# Tracing substitutions in a minibinder against a DUF5082 protein

The target was a DUF5082 domain-containing protein from Lysinibacillus.

Target sequence: MGEQKYSEHYSQLWDISNTLIEMEIALKKATYIQQEVFSEYFGKLNIRNDKETQQYVIWDYDRYDVFSQIVVDNLNVISNKLAELDQMVSVSMDAAKKEGKHFD

Starting binder: DDDDDKIFKEALEKIKNAKNEKDLIKALLPLLAVLYDRVIKFFGKNGGGSEEQEKIIKKFDKLKEKLKKALEN

The predicted pose of the binder on its target:
């Protein structure tokens, strides 16, 4: 009983830590991709009066579509991990409340 | 500006070493604030007000308020 309770406590802390790491990684991925799009596409290309650049944009369109999807996917990871954190915290708080255990 | 990875790693170590619920909450609140600020900056640079931004912000706020109430008890 005590060994199981102790092991469960550390497993919960480990899960919370991993969830936060995954959120931080997802945000870094989204930020990196968005910075590449701004620096290489919008900040570098002038399509208004240059047919060669217009053709380059058309050729590269599918790649920027994929980049946009990667950003959205990583934002969804963050949203989902926040919901997981909220649940983990709620479970921990409900357990402590139920008996006012020494650990509260 | 300095080492965001260092700040994040230090907060994670406090979470891993938490011995009770209040220590966990005290370590978690500053880390969530850092992540929240980074998300706000991300959306500010990319035209905020999106549906994704609102969903994420609401979830941060909900969790933050839950943790704050737990510390007051």
């Amino acid at each position: 009983m005590g060994e199981q309770k102790y092991s469960e406590h550390y497993s919960q802390l480990w899960d919370i830590s991993n969830t936060l790491i995954e959120m931080e990684i997802a945000l870094k991925k989204a930020t990196y991709i968005q910075q590449e799009v701004f620096s290489e596409y919008f900040g570098k290309l002038n399509i208004r009066n240059d047919k060669e650049t217009q053709q380059y944009v058309i050729w590269d369109y599918d790649r920027y579509d994929v980049f946009s999807q990667i950003v959205v996917d990583n934002l969804n990871v963050i949203s989902n991990k926040l919901a997981e954190l909220d649940q983990m915290v709620s479970v921990s708080m409900d357990a402590a409340k139920k008996e006012g255990k020494h650990f509260d | 500006d300095d080492d965001d990875d260092k700040i994040f790693k230090e907060a994670l170590e406090k979470i891993k070493n938490a011995k009770n619920e209040k220590d966990l909450i005290k370590a978690l609140l500053p880390l969530l604030a850092v992540l929240y600020d980074r998300v706000i900056k991300f959306f500010g640079k990319n035209g905020g007000g999106s549906e994704e931004q609102e969903k994420i912000i609401k979830k941060f706020d909900k969790l933050k308020e839950k943790l704050k109430k737990a510390l007051e008890n």

All structures and outcomes below were predicted by computation, and none was checked by experiment.

## 1. Positions 21, 60, 63 and 66

With phenylalanine in place of the binder's Glu21 and Lys66, histidine in place of Phe60 and arginine in place of Leu63, predicted affinity decreased sharply. No reliable complex emerged. Phe60 and Leu63 had covered the target's Leu82, Leu85 and Val89, a greasy surface probably ill-suited to polar replacements. Phenylalanine also could not reproduce Lys66's salt bridge to target Asp86.

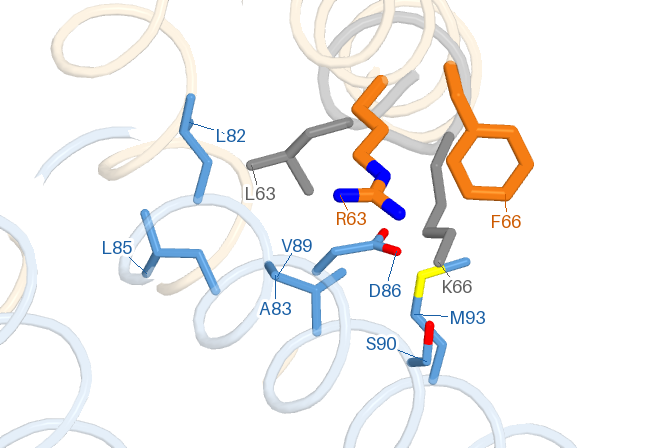
Binder Arg63 and Phe66 (orange) overlaid on the old side chains (gray), near target Leu85, Asp86, Val89 and Met93 (blue). Dashes in these pictures mark polar contacts in a single prediction; some don't hold up in repeat predictions, and the text doesn't count them.

## 2. Positions 8, 18, 21 and 56

This mutant carried histidine in place of Phe8, glutamine in place of Ala18, aspartate in place of Glu21 and tryptophan in place of Ile56. It was far inferior by the score, and its placement was uncertain. Ile56 had rested against target Leu75 and Ser79, where tryptophan may have been too bulky, although any of the substitutions could have contributed.

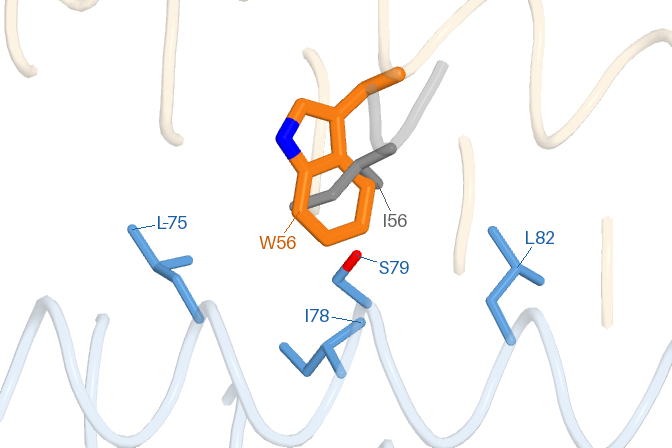
Tryptophan in place of binder Ile56, beside target Leu75 and Ser79.

## 3. Positions 31, 59 and 62

Lysine in place of Leu31, with arginine in place of Lys59 and Lys62, gave a binder predicted to bind more weakly. The arginines preserved the bonds to target Ser79 and Asp86. Lys31 still met target Leu20, but brought a charge to a hydrophobic contact, a plausible cost. Binder Asn46 also lost its hydrogen bond to target Gln34.

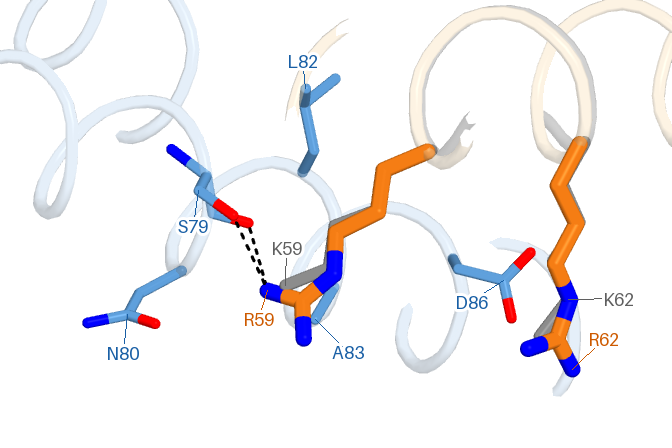
Arginine in place of binder Lys59 and Lys62, near target Ser79 and Asp86.

## 4. Positions 12, 15 and 63

Predicted affinity was essentially unchanged with arginine in place of Leu12 and Ile15 and tyrosine in place of Leu63. The binder shifted: Arg15 hydrogen-bonded to target Ser17 and Asn18, while Tyr63 left target Leu85 and Asp86 and reached Ile16. These gains perhaps offset the loss of target Leu20 from binder positions 8 and 12.

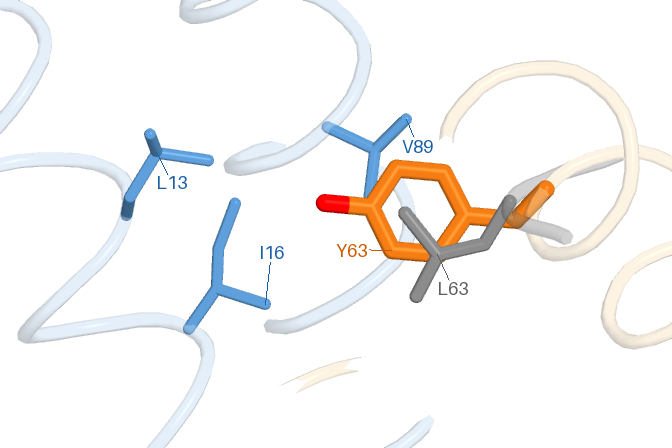
Tyrosine in place of binder Leu63, with target Leu13, Ile16 and Val89.

## 5. Positions 35, 45 and 66

Lysine in place of Leu35, valine in place of Lys45 and arginine in place of Lys66 produced what was expected to be a much weaker binder. The model could not place it reliably. Leu35 had lain against target Met23 and Glu24, so burying a charge there seemed a likelier problem than changing the peripheral Lys45 or keeping a positive charge at 66.

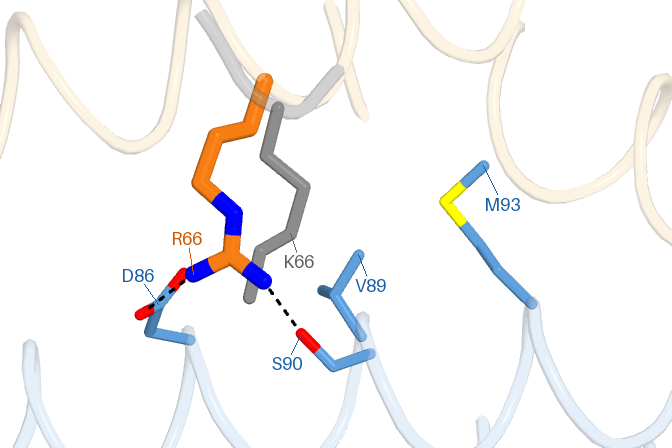
Arginine in place of binder Lys66, near target Asp86, Ser90 and Met93.

## 6. Positions 28, 31 and 43

Predicted affinity was lower with threonine in place of Leu28, methionine in place of Leu31 and leucine in place of Phe43. Met31 still reached target Leu20, but the shorter Thr28 only grazed it, and binder Leu12 lost it. Leu43 also fell away from target Leu75. Thinner hydrophobic coverage probably explained the decline.

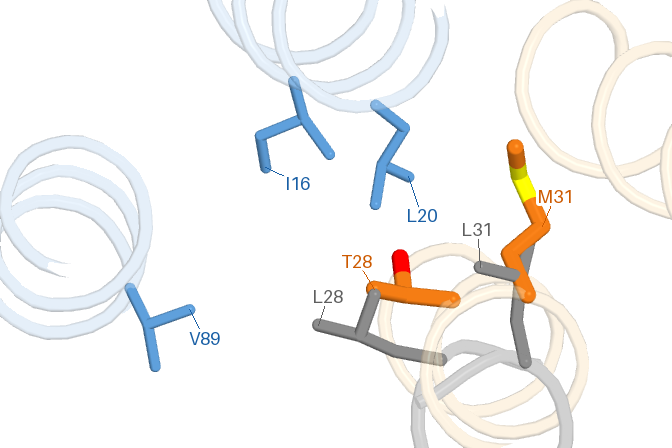
Threonine and methionine in place of binder Leu28 and Leu31, near target Ile16 and Leu20.

## 7. Positions 42, 56, 62 and 66

The next mutant combined tyrosine in place of Phe42, lysine in place of Ile56, glycine in place of Lys62 and arginine in place of Lys66. It was predicted to bind far more weakly, with no dependable arrangement on the target. Phe42 and Ile56 had both touched target Leu75, and adding a hydroxyl and a charge there may have spoiled the fit.

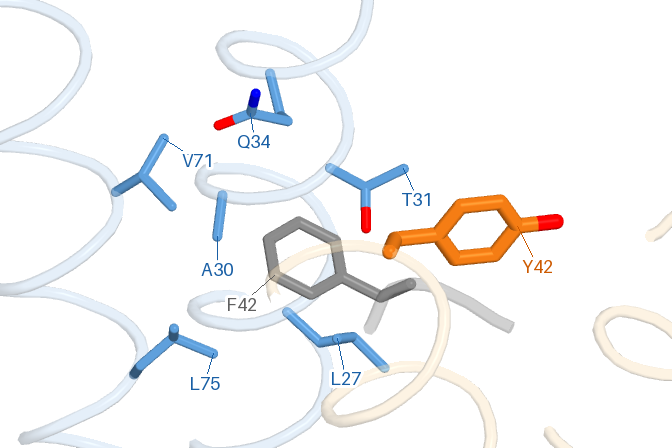
Tyrosine in place of binder Phe42, among target Ala30, Thr31, Gln34 and Leu75.

## 8. Positions 19, 52 and 59

With methionine in place of Lys19, glutamine in place of Glu52 and arginine in place of Lys59, predicted affinity increased. This mutant became the parent sequence.

Glu52 had made no lasting contact, whereas Gln52 lay against target Leu75 and hydrogen-bonded to Asn76 and the Val72 backbone. An amide can donate a hydrogen bond to a backbone carbonyl, which a carboxylate cannot, making this a plausible source of the gain. Arg59 kept the bonds to target Ser79 and reached Ala83, while Met19 only brushed target Phe103. The gain came although binder Lys62 lost its salt bridge.

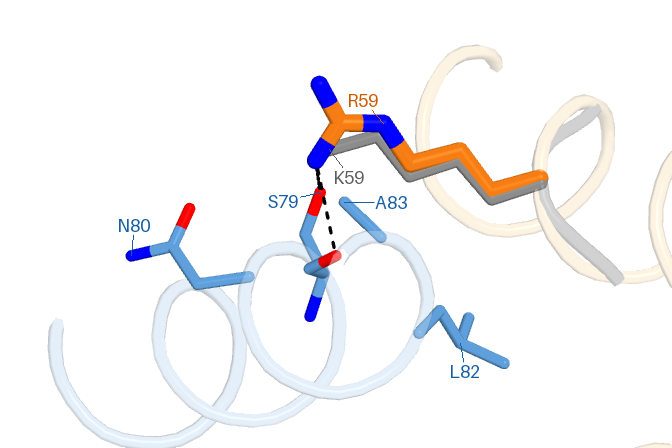
Arginine in place of binder Lys59, beside target Ser79, Leu82 and Ala83.

## 9. Positions 21, 38 and 59

Leucine in place of Glu21, methionine in place of Arg38 and lysine in place of Arg59 left predicted affinity about level with the parent sequence. Leu21 added target Ser92 to its Met93 contact, while Met38 kept target Leu27 but gave up the salt bridge to Glu24. These effects may have cancelled. Lys59 bonded to target Ser79 as arginine had.

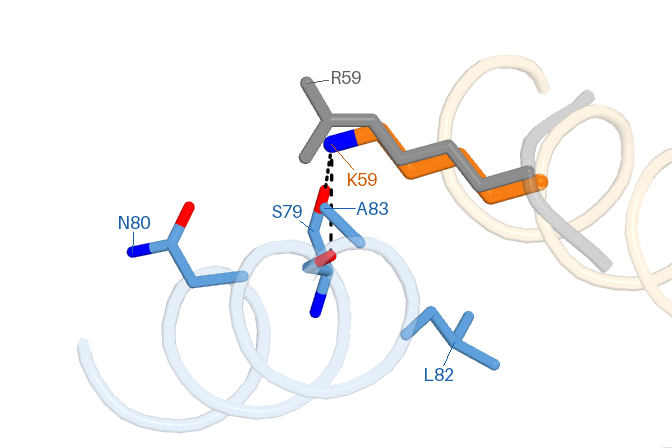
Lysine in place of binder Arg59, beside target Ser79 and Leu82.

## 10. Positions 15, 20 and 43

A mutant with leucine in place of Ile15, threonine in place of Asn20 and valine in place of Phe43 was comparable by the score. Leu15 settled against target Ile16 and Ser17, but Thr20 lost target Phe103 and Val43 lost Leu75. The binder's ring at 43 therefore seemed dispensable, at least in this combination.

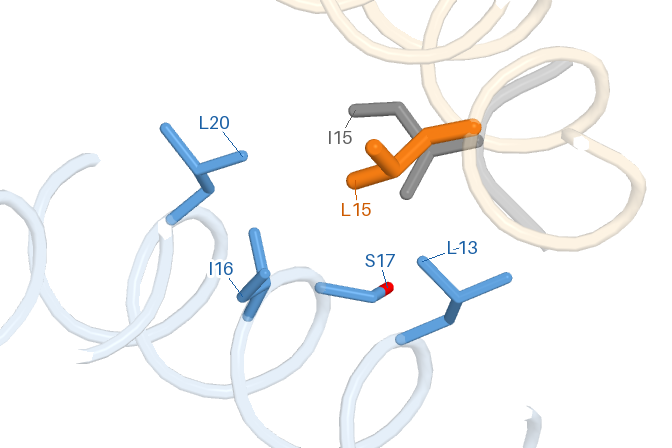
Leucine in place of binder Ile15, near target Ile16 and Ser17.

## 11. Positions 8, 15, 24 and 62

Tryptophan in place of Phe8, methionine in place of Ile15, isoleucine in place of Leu24 and serine in place of Lys62 hardly altered predicted affinity. Trp8 added a hydrogen bond to target Glu24, Met15 engaged target Ile16 and Leu20, and Ile24 reached target His9. Binder Leu12 meanwhile lost its contacts, suggesting that packing was merely redistributed. Position 62 stayed marginal.

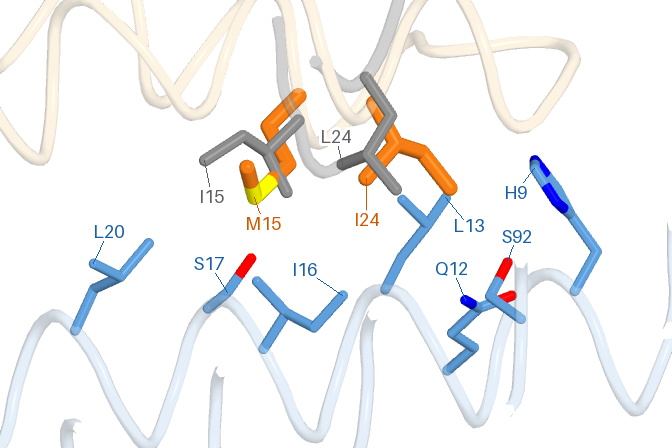
Isoleucine and methionine in place of binder Leu24 and Ile15, near target His9, Leu13, Ile16 and Leu20.

## 12. Positions 18, 35, 43 and 62

With asparagine in place of Ala18, tyrosine in place of Leu35, leucine in place of Phe43 and glycine in place of Lys62, the mutant was inferior by the score. Asn18 lost alanine's backbone hydrogen bond to target His9 and its hold on Leu13, although binder Met19 took up a bond to that histidine. Tyr35 hydrogen-bonded to the target's Met23 backbone, and Leu43 retained target Leu75. The contacts gave no clear explanation, though glycine may have destabilized the helix.

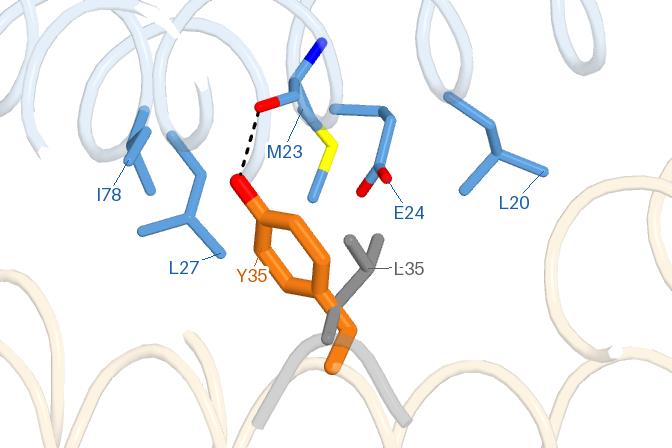
Tyrosine in place of binder Leu35, near target Met23, Glu24 and Leu27.

## 13. Positions 12, 19, 42 and 70

Tyrosine in place of Leu12 and Phe42, glutamine in place of Met19 and glutamate in place of Ala70 lowered predicted affinity. Tyr42 left target Ala30, Gln34 and Leu75, touching Thr31 and Gln35, perhaps because its hydroxyl suited the hydrophobic site poorly. Nearby, binder Val39 lost target Leu27. Tyr12 gained a hydrogen bond to target Glu24, but binder Arg38 lost its salt bridge there.

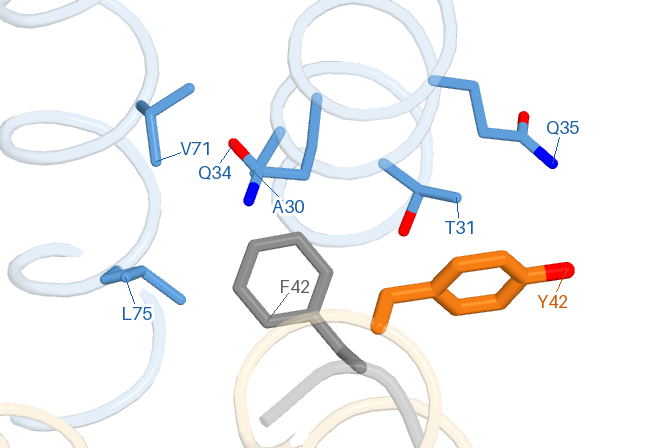
Tyrosine in place of binder Phe42, with target Thr31, Gln34, Gln35 and Leu75.

## 14. Positions 11, 15, 21 and 55

Leucine in place of Ala11, valine in place of Ile15, isoleucine in place of Glu21 and glutamate in place of Lys55 gave a binder predicted to bind more tightly. It became the new parent sequence.

Glu21 had touched target Met93, but Ile21 nestled among Ser92, Met93, Ala96 and Phe103, a largely nonpolar patch. The other new side chains made little or no contact, so Ile21 was the likeliest contributor, though it was never tried alone. Shape may have mattered too, since leucine in mutant 9 had covered less of this patch.

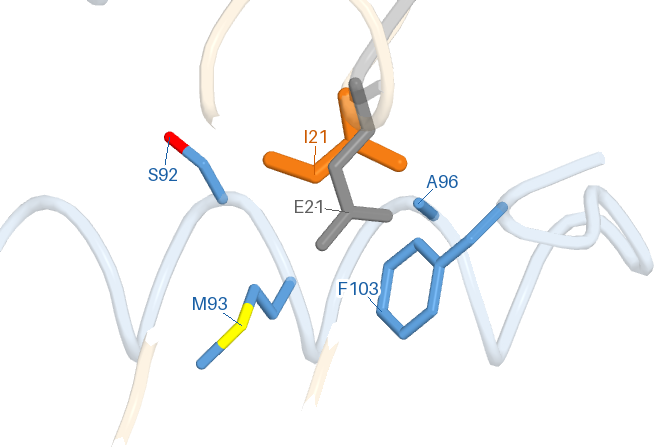
Isoleucine in place of binder Glu21, among target Ser92, Met93, Ala96 and Phe103.

## 15. Positions 4, 13 and 54

Predicted affinity stayed much the same with glutamate in place of Asp4 and lysine in place of Glu13 and Glu54. None of these binder positions engaged the target before or after, which probably explained why even charge reversals were tolerated.

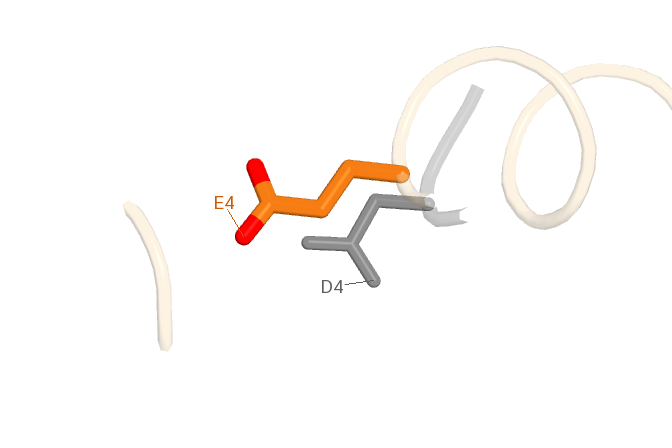
Glutamate in place of binder Asp4, with no target residue near enough to draw.

## 16. Positions 52, 56, 59 and 63

Leucine in place of Gln52, glutamate in place of Ile56, phenylalanine in place of Arg59 and isoleucine in place of Leu63 caused a large decrease in predicted affinity. No trustworthy complex was obtained. Leu52 and Phe59 could not supply the side-chain hydrogen bonds to target Val72, Asn76 and Ser79, while Glu56 would bring a charge beside target Leu75. These changes probably undermined the third helix's attachment together.

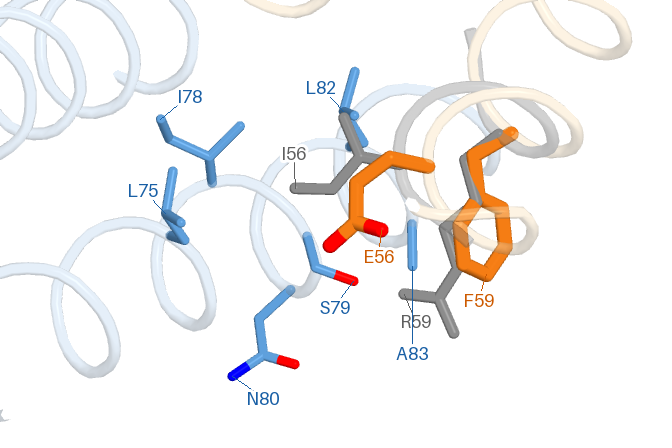
Phenylalanine and glutamate in place of binder Arg59 and Ile56, near target Leu75, Ser79 and Leu82.

## What the predictions favored

The best design was mutant 14, which also carried the substitutions of mutant 8. It was far superior to the start by the score, with a confidently modelled interface.

Final binder: DDDDDKIFKELLEKVKNAMNIKDLIKALLPLLAVLYDRVIKFFGKNGGGSEQQEEIIKRFDKLKEKLKKALEN

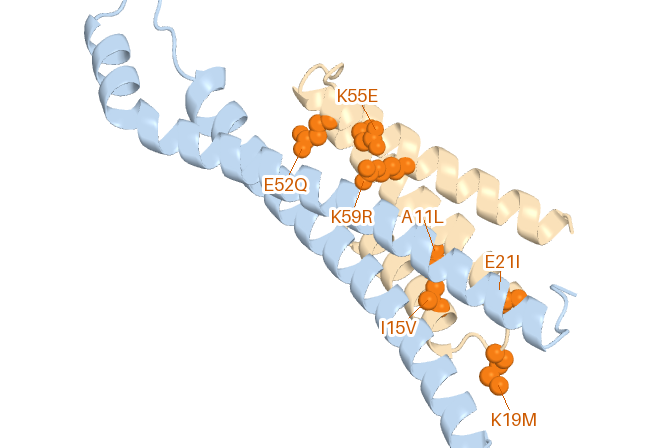
The final complex, with the target pale blue, the binder pale orange and side chains differing from the start as orange spheres.

The predictions favored hydrophobic binder side chains along the target's helices: Leu12 and Leu31 at target Leu20, Leu35 at Met23, Phe42 and Ile56 at Leu75, Phe60 and Leu63 at Leu82 and Leu85, and Ile21 at Met93 and Phe103.

Polar partners complemented them: binder Gln52 for target Val72 and Asn76, arginine or lysine at 59 for target Ser79, and Lys66 for target Asp86. Binder position 15 accepted varied side chains, and positions 4, 13 and 54 tolerated other charged residues.

Substitutions to avoid were charges at binder positions 31, 35, 56, 60 or 63, tryptophan at 56, tyrosine at 42 and glycine at 62. Most appeared in mutants with lower predicted affinity, while the caution at 60 was extrapolated from histidine. All were inferences, because each substitution came with others.